Researcher: Our target is the UPF0291 protein BN818_00916 from Bacillota, or possibly one domain of it: MEKEKINRINELAKKKKSQGLTEAEQAEQNRLRQEYISEFKASLTGQLDNMVIEKPDGTKINVKNLKKKNN

The binder is a nanobody, numbered sequentially rather than by an antibody scheme: QVQLQESGGGLVAAGGSLRLSCAASGNTSSIGNMGWYRQAPGKERELVASISRGRTKLYADSVKGRFTISRDNAKNTVYLAMASLKPEDTAVYYCAAAYNVSFDPDAPVFPKTHYWGQGTQVTVSS

Backbone model:
Amino acid sequence: MEKEKINRINELAKKKKSQGLTEAEQAEQNRLRQEYISEFKASLTGQLDNMVIEKPDGTKINVKNLKKKNN
Amino acid sequence: QVQLQESGGGLVAAGGSLRLSCAASGNTSSIGNMGWYRQAPGKERELVASISRGRTKLYADSVKGRFTISRDNAKNTVYLAMASLKPEDTAVYYCAAAYNVSFDPDAPVFPKTHYWGQGTQVTVSS
């Protein structure tokens, strides 16, 4: 995701905390966040399939399991 | 603008340990995920480990259980503790960072790396 879009995500997050968002701004925030999530999921292919996530609570997750939403 | 400076590389015997450090300077409030890549001679650069501001960690399977990534958000520094080193760990290790994103992704991946260090050599002798 381009720097300008990341800056806009961060601007909207800050504005939401201090002022709230208009309906148009909330829709913009949702679109930008979904775009980032799509790029993140696309980056989970290839080399990343063999990686392991460790959360702060000690939970370990294989990255290939994130691509498939199963219980 | 952010600058990344690695330290702690060197020559070590197989089975040995090293600790890499990467200090960020400049506009460090813009930094989100930080991590380490490595590149062995004749091979492509590969992600070794990364860590989010919230300390969610991501490891390559080849280093899981041997390497530990950590960060000090107050010092804007990321560390890679490397243990049980093998000759195949020989590479140039690069510090990497991405812009901070103000929401909580599931993992500290780098869809696009925004900053790179100059690299530090790690050599593991057999």
């Amino acid at each position: 995701m381009e720097k300008e879009k990341i800056n806009r995500i961060n601007e909207l997050a800050k504005k939401k905390k201090s002022q709230g968002l208009t309906e148009a701004e909330q829709a913009e925030q949702n679109r930008l966040r979904q775009e980032y999530i799509s790029e993140f999921k696309a980056s989970l292919t290839g080399q990343l399939d063999n990686m392991v996530i460790e959360k702060p609570d000690g939970t370990k997750i294989n990255v290939k399991n994130l691509k498939k939403k199963n219980n | 603008q952010v600058q990344l400076q690695e330290s702690g590389g060197g020559l070590v015997a197989a089975g040995g340990s090293l600790r890499l450090s990467c200090a960020a300077s400049g506009n460090t409030s813009s930094i989100g995920n930080m991590g380490w890549y490595r590149q062995a001679p004749g091979k492509e650069r590969e992600l070794v480990a990364s860590i989010s501001r919230g300390r969610t960690k991501l490891y390559a399977d080849s280093v899981k259980g041997r390497f530990t990534i950590s960060r000090d958000n107050a010092k804007n520094t990321v560390y890679l503790a490397m243990a049980s080193l093998k000759p195949e760990d020989t590479a140039v290790y690069y510090c990497a960072a991405a812009y901070n994103v103000s929401f909580d992704p599931d993992a500290p991946v780098f869809p696009k790396t925004h900053y790179w260090g100059q690299g530090t050599q790690v050599t593991v002798s057999s």

How does it sit on the target?

Modeller: It has no reliably predicted placement. Every structure and binding outcome here is computed, and none is measured.

Researcher: The first step is A107L+V109I in the CDR3 loop, where neither old residue has dependable contacts. Would that be a step backward?

Modeller: No, a predicted step forward, and it becomes the running best. Binder Leu107 rests on target Ile37, while binder Ile109 packs against target Tyr36, Ile37 and Phe40 and makes a backbone hydrogen bond to Tyr36. Larger aliphatic side chains probably cover this hydrophobic helix face better, though neither substitution is tested alone.

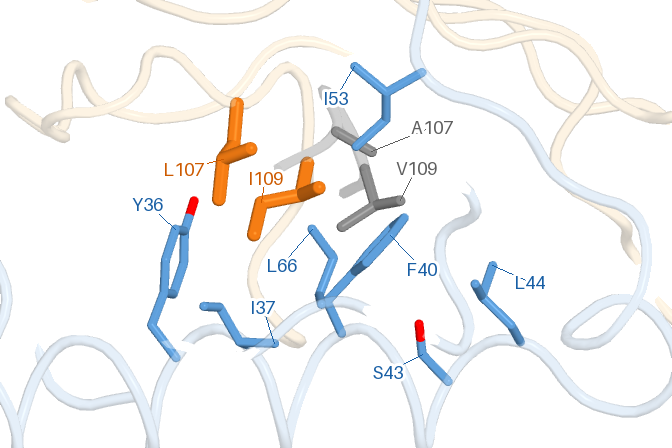
V109I and A107L near target Tyr36, Ile37 and Phe40, with old side chains gray, new ones orange and target residues blue. Only one of the repeated predictions is pictured each time, with dashes for its possible hydrogen bonds; some don't hold up in repeat predictions, and the text doesn't count them.

Researcher: Binder Asp106 has no consistent partner, and Ile109 holds that helix face. Does binding survive D106Y+I109V intact?

Modeller: No, it is predicted to weaken. Binder Tyr106 finds no partner either, and Val109 loses target Ile37 and the hydrogen bond. Valine may be too short here.

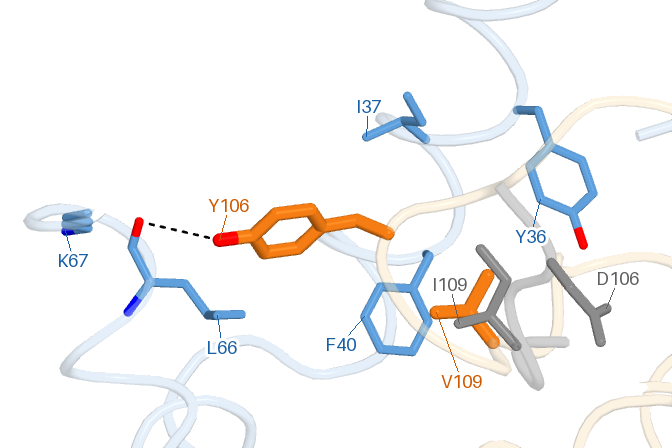
I109V and D106Y with target Tyr36, Ile37 and Phe40.

Researcher: Binder Asn100 makes a backbone hydrogen bond to target Asn10, and binder Pro105 grazes target Arg33 and Lys55. Does N100K+P105E enhance binding?

Modeller: Yes, it enhances predicted binding, and both substitutions are kept. Binder Lys100 retains the bond. Salt bridges form from binder Glu105 to target Arg33 and Lys69, and from binder Asp104 to target Lys16. An acid plausibly suits these basic surroundings.

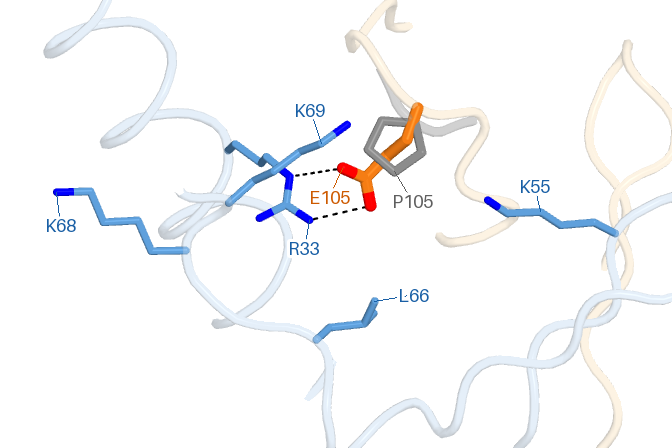
P105E with target Arg33, Lys55 and Lys69.

Researcher: Binder Tyr99 lies against target Lys3 and Ile6, and binder Ile109 against the hydrophobic helix face. How would Y99V+I109A change engagement?

Modeller: It greatly weakens modelled engagement. Binder Val99 only brushes target Ile6, and binder Ala109 gives up target Ile37 and the hydrogen bond. Shrinking both side chains probably leaves two patches underfilled.

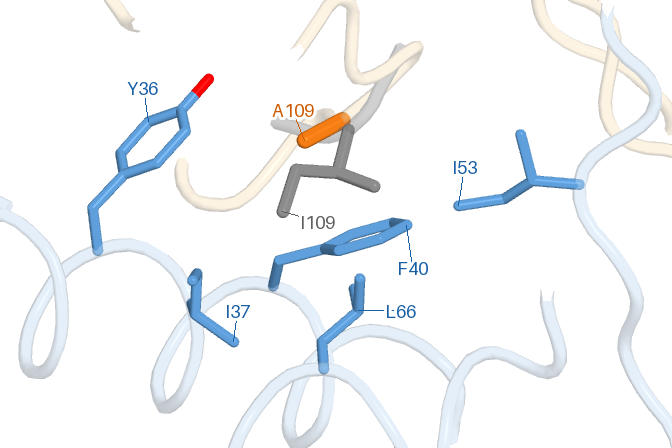
I109A with target Tyr36, Ile37 and Phe40.

Researcher: Binder Pro108, next to Ile109 on that helix face, sits on target Ile53. Would swapping the running best for P108E+I109V improve our hit?

Modeller: No, a large predicted setback. The nanobody no longer has a reliable placement. Charge beside a hydrophobic residue, lost proline rigidity and the shorter valine could all contribute.

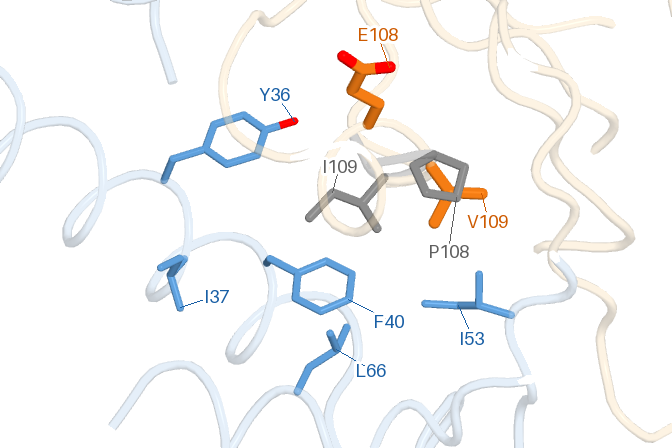
I109V and P108E with target Ile37, Phe40 and Ile53.

Researcher: Binder Phe103 touches target Ile9, Arg33 and Tyr36, while binder Thr113 has no regular contact. Is binding preserved in F103L+T113A?

Modeller: Preserved and improved, by prediction, so both carry forward. Binder Leu103 keeps target Arg33 and Tyr36. Some contacts go, but binder Val101 reaches target Ile6, and binder Ser102 gains a backbone hydrogen bond to target Arg33. The smaller leucine may let the loop settle differently.

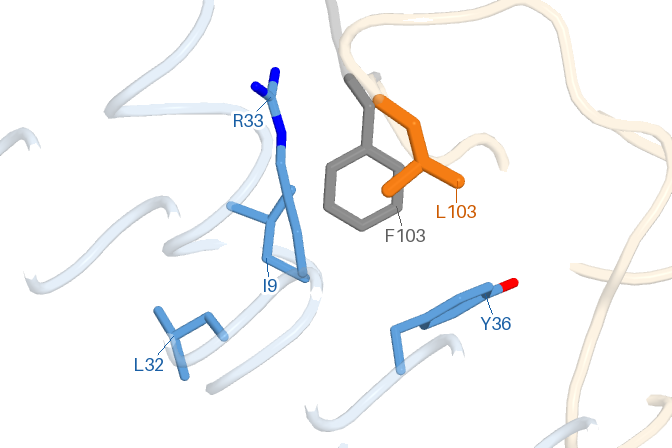
F103L with target Ile9, Arg33 and Tyr36.

Researcher: Binder Lys100 and Ser102 hydrogen-bond to target Asn10, the serine also to target Arg33, and binder Ile109 still holds its helix. Would K100Y+S102A+I109V be a step backward?

Modeller: Yes, computed binding worsens. The backbone bonds at all three positions persist, but binder Ala102 trades a side-chain hydrogen bond for packing, and Val109 again misses target Ile37. That recurring loss is a plausible cause, though it is not isolated.

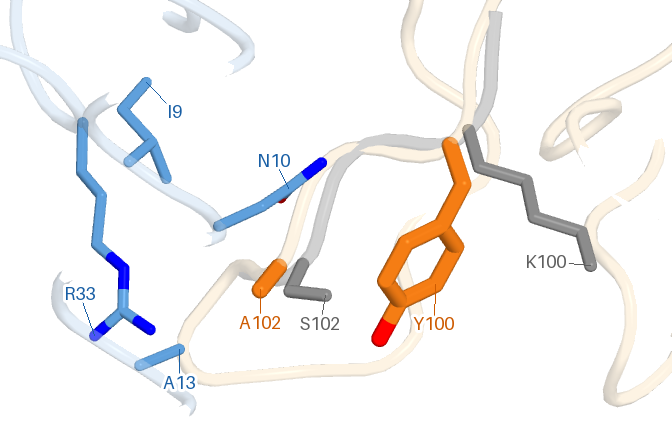
S102A and K100Y with target Asn10 and Arg33.

Researcher: Binder Arg55, in CDR2, skims target Glu54 and Pro56, and binder Pro108 rests on target Ile53. Does binding survive R55S+P108V intact?

Modeller: No, it is predicted to weaken sharply. Both new residues keep the old contacts, so these offer little explanation. Elsewhere, binder Glu105 loses a salt bridge to target Lys55, perhaps because the proline helps shape the loop.

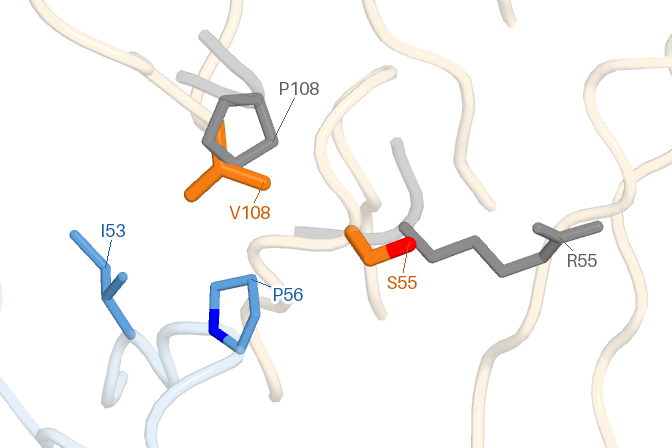
R55S and P108V with target Ile53 and Pro56.

Researcher: Binder Gly54 just reaches target Pro56, while binder Leu58 nestles among target Phe40, Met51, Val52, Ile53 and Val63. Does G54S+L58Y enhance binding?

Modeller: No, it greatly reduces predicted binding. Binder Ser54 stays peripheral, but Tyr58 keeps only target Met51. Tyrosine is probably too bulky or polar for this hydrophobic hollow.

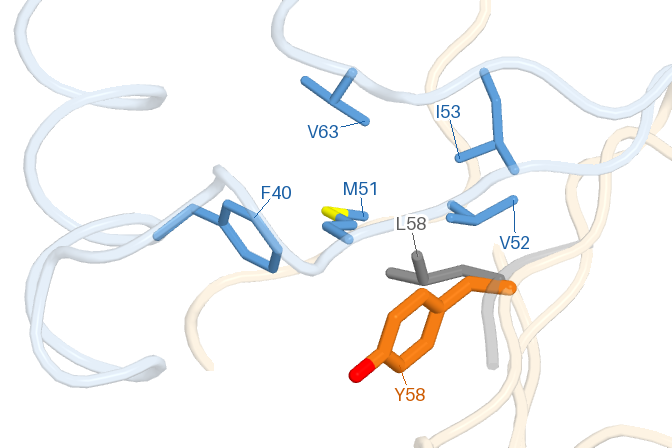
L58Y with target Phe40, Met51, Ile53 and Val63.

Researcher: Binder Gly54 brushes target Pro56, binder Tyr59 leans on target Glu54, and binder Ser102 bonds to target Asn10 and Arg33. How would G54W+Y59K+S102A change engagement?

Modeller: It strengthens modelled engagement, and all three join the running best. Binder Trp54 remains marginal, and Ala102 keeps its backbone bonds. Binder Lys59 and Asp61 now pair backbone to backbone with target Val52 and Asn50, respectively. Longer pairing along the target's strand may explain the gain.

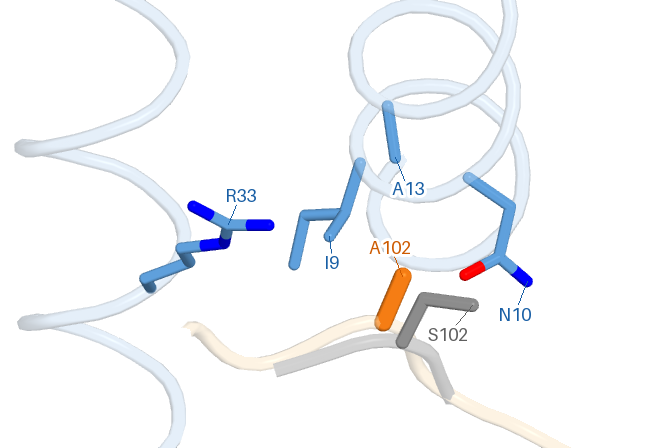
S102A with target Asn10, Ala13 and Arg33.

Researcher: Binder Tyr99 covers target Lys3 and Ile6, and binder Phe110 lightly touches target Tyr36 and Phe40. Would swapping the running best for Y99D+F110V improve our hit?

Modeller: No, a major predicted setback. Binder Asp99 forms a salt bridge with target Lys3 but abandons Ile6, and binder Pro111 loses target Glu39 and Phe40. The charge pair apparently cannot replace the lost packing.

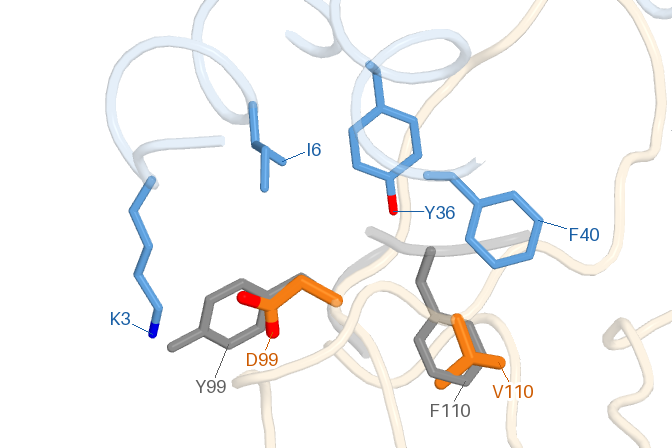
Y99D and F110V with target Lys3, Ile6, Tyr36 and Phe40.

Researcher: Binder Thr56 rests against target Lys55, and binder Lys59 pairs with target Val52. Is binding preserved in T56E+K59S?

Modeller: No, predicted binding is reduced. Binder Glu56 adds a salt bridge to target Lys55, but the backbone bonds to target Val52 and Asn50 disappear. Strand pairing seems to matter more than the added bridge.

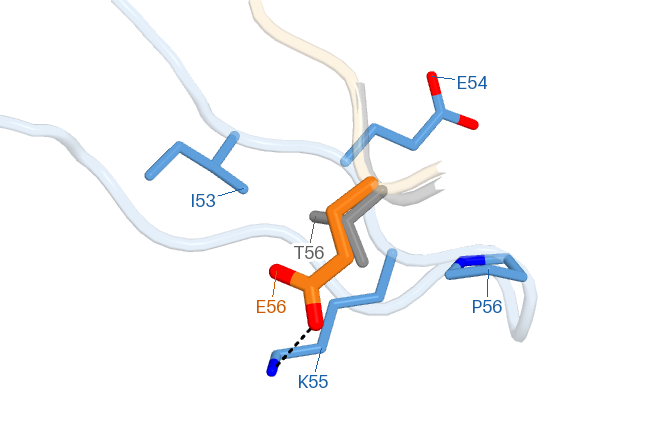
T56E with target Glu54 and Lys55.

Researcher: Binder Lys57 pairs its backbone with target Glu54, and binder Pro111 lies on target Tyr36, Glu39 and Phe40. Would K57V+P111W be a step backward?

Modeller: Yes, computed binding worsens greatly. Binder Val57 keeps its bond, but Trp111 retains only target Glu39, and the pairing with target Val52 goes. The large ring may displace the binder.

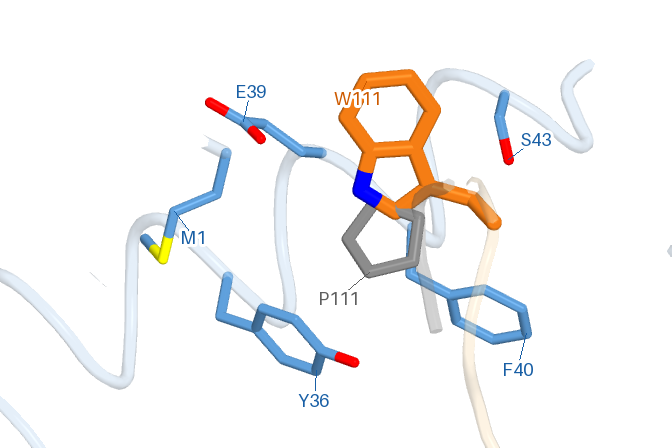
P111W with target Tyr36, Glu39 and Phe40.

Researcher: Binder Pro111 covers that same patch, which Phe110 only skims. Does binding survive F110T+P111W intact?

Modeller: No, it weakens markedly in the prediction. Binder Thr110 has no lasting contact, while Trp111 keeps the proline's partners and adds target Met1 and Ser43. Yet backbone bonds to target Tyr36 and Asn50 vanish, so accommodating tryptophan may again disturb the fit elsewhere.

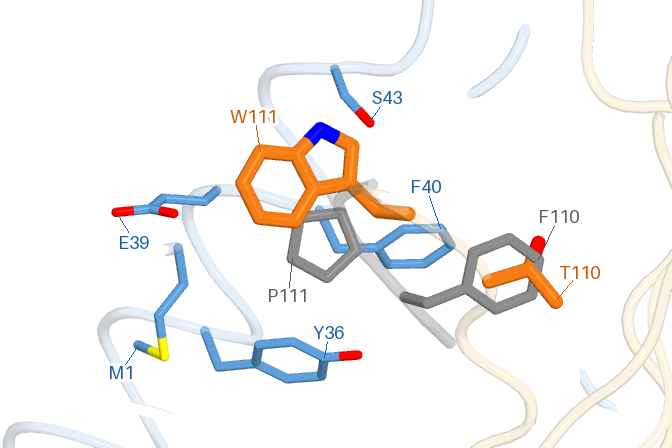
P111W and F110T with target Met1, Tyr36, Phe40 and Ser43.

Researcher: Binder Lys57 pairs with target Glu54, and binder Leu103 touches target Arg33 and Tyr36. Does K57N+L103Q enhance binding?

Modeller: No, expected binding falls steeply. Binder Asn57 adds a hydrogen bond to the backbone of target Glu54, but pairing with target Val52 and Asn50 is lost. Binder Gln103 keeps only target Tyr36. Either disturbed pairing or the more polar glutamine could be responsible.

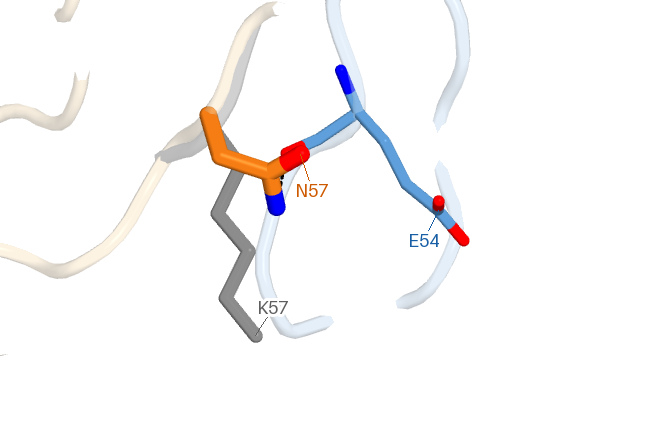
K57N with target Glu54.

Researcher: Binder Leu107 now sits on target Leu66, and binder Phe110 grazes target Tyr36 and Phe40. How would L107E+F110K change engagement?

Modeller: It severely weakens predicted engagement. Binder Lys110 lies against target Tyr36, but binder Glu107 finds no stable partner, and binder Leu58 loses target Phe40 and Ile53. Charges probably suit this hydrophobic region poorly.

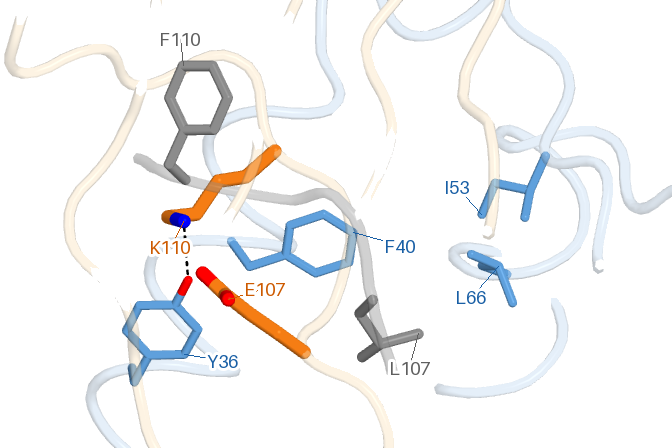
F110K and L107E with target Tyr36, Phe40, Ile53 and Leu66.

Researcher: Which design comes out best overall?

Modeller: The one carrying G54W+Y59K+N100K+S102A+F103L+P105E+A107L+V109I+T113A. It is predicted to bind far better than the start, with moderate confidence in its interface: QVQLQESGGGLVAAGGSLRLSCAASGNTSSIGNMGWYRQAPGKERELVASISRWRTKLKADSVKGRFTISRDNAKNTVYLAMASLKPEDTAVYYCAAAYKVALDEDLPIFPKAHYWGQGTQVTVSS

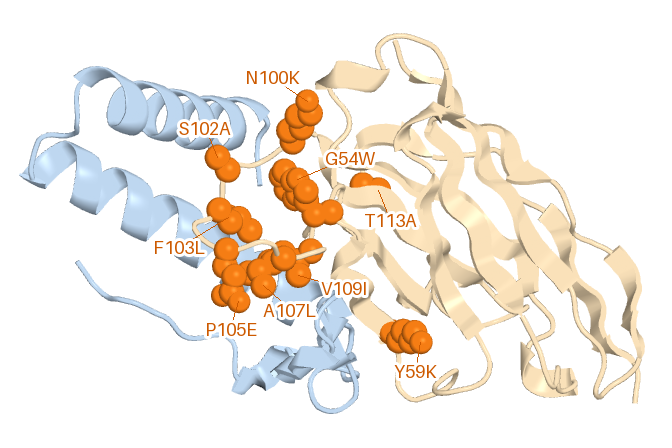
The final complex, with the target pale blue, the binder pale orange and side chains that differ from the start as orange spheres.

Researcher: What does this target want from a binder?

Modeller: The predictions favor well-fitted hydrophobic side chains, although substitutions always come in groups, so individual preferences are inferred. Binder Ile109 and Pro111 cover the helix around target Tyr36 and Phe40. Binder Leu47, Leu58, Leu107 and Pro108 extend that cover to target Met51, Ile53 and Leu66. Binder Tyr99, Val101 and Leu103 supply an aromatic ring and compact aliphatic groups toward target Ile6, Ile9 and Tyr36.

They also favor backbone hydrogen bonds, from binder Lys57, Lys59 and Asp61 to target Glu54, Val52 and Asn50, and from binder Lys100 and Ala102 to target Asn10. An acid at binder position 105 complements target Lys55.

On the binder, they argue against shrinking Tyr99 or Ile109, putting large rings at 58 or 111, placing acids at 107 or 108, and replacing Phe110. Added salt bridges do not appear to repay lost packing or strand pairing.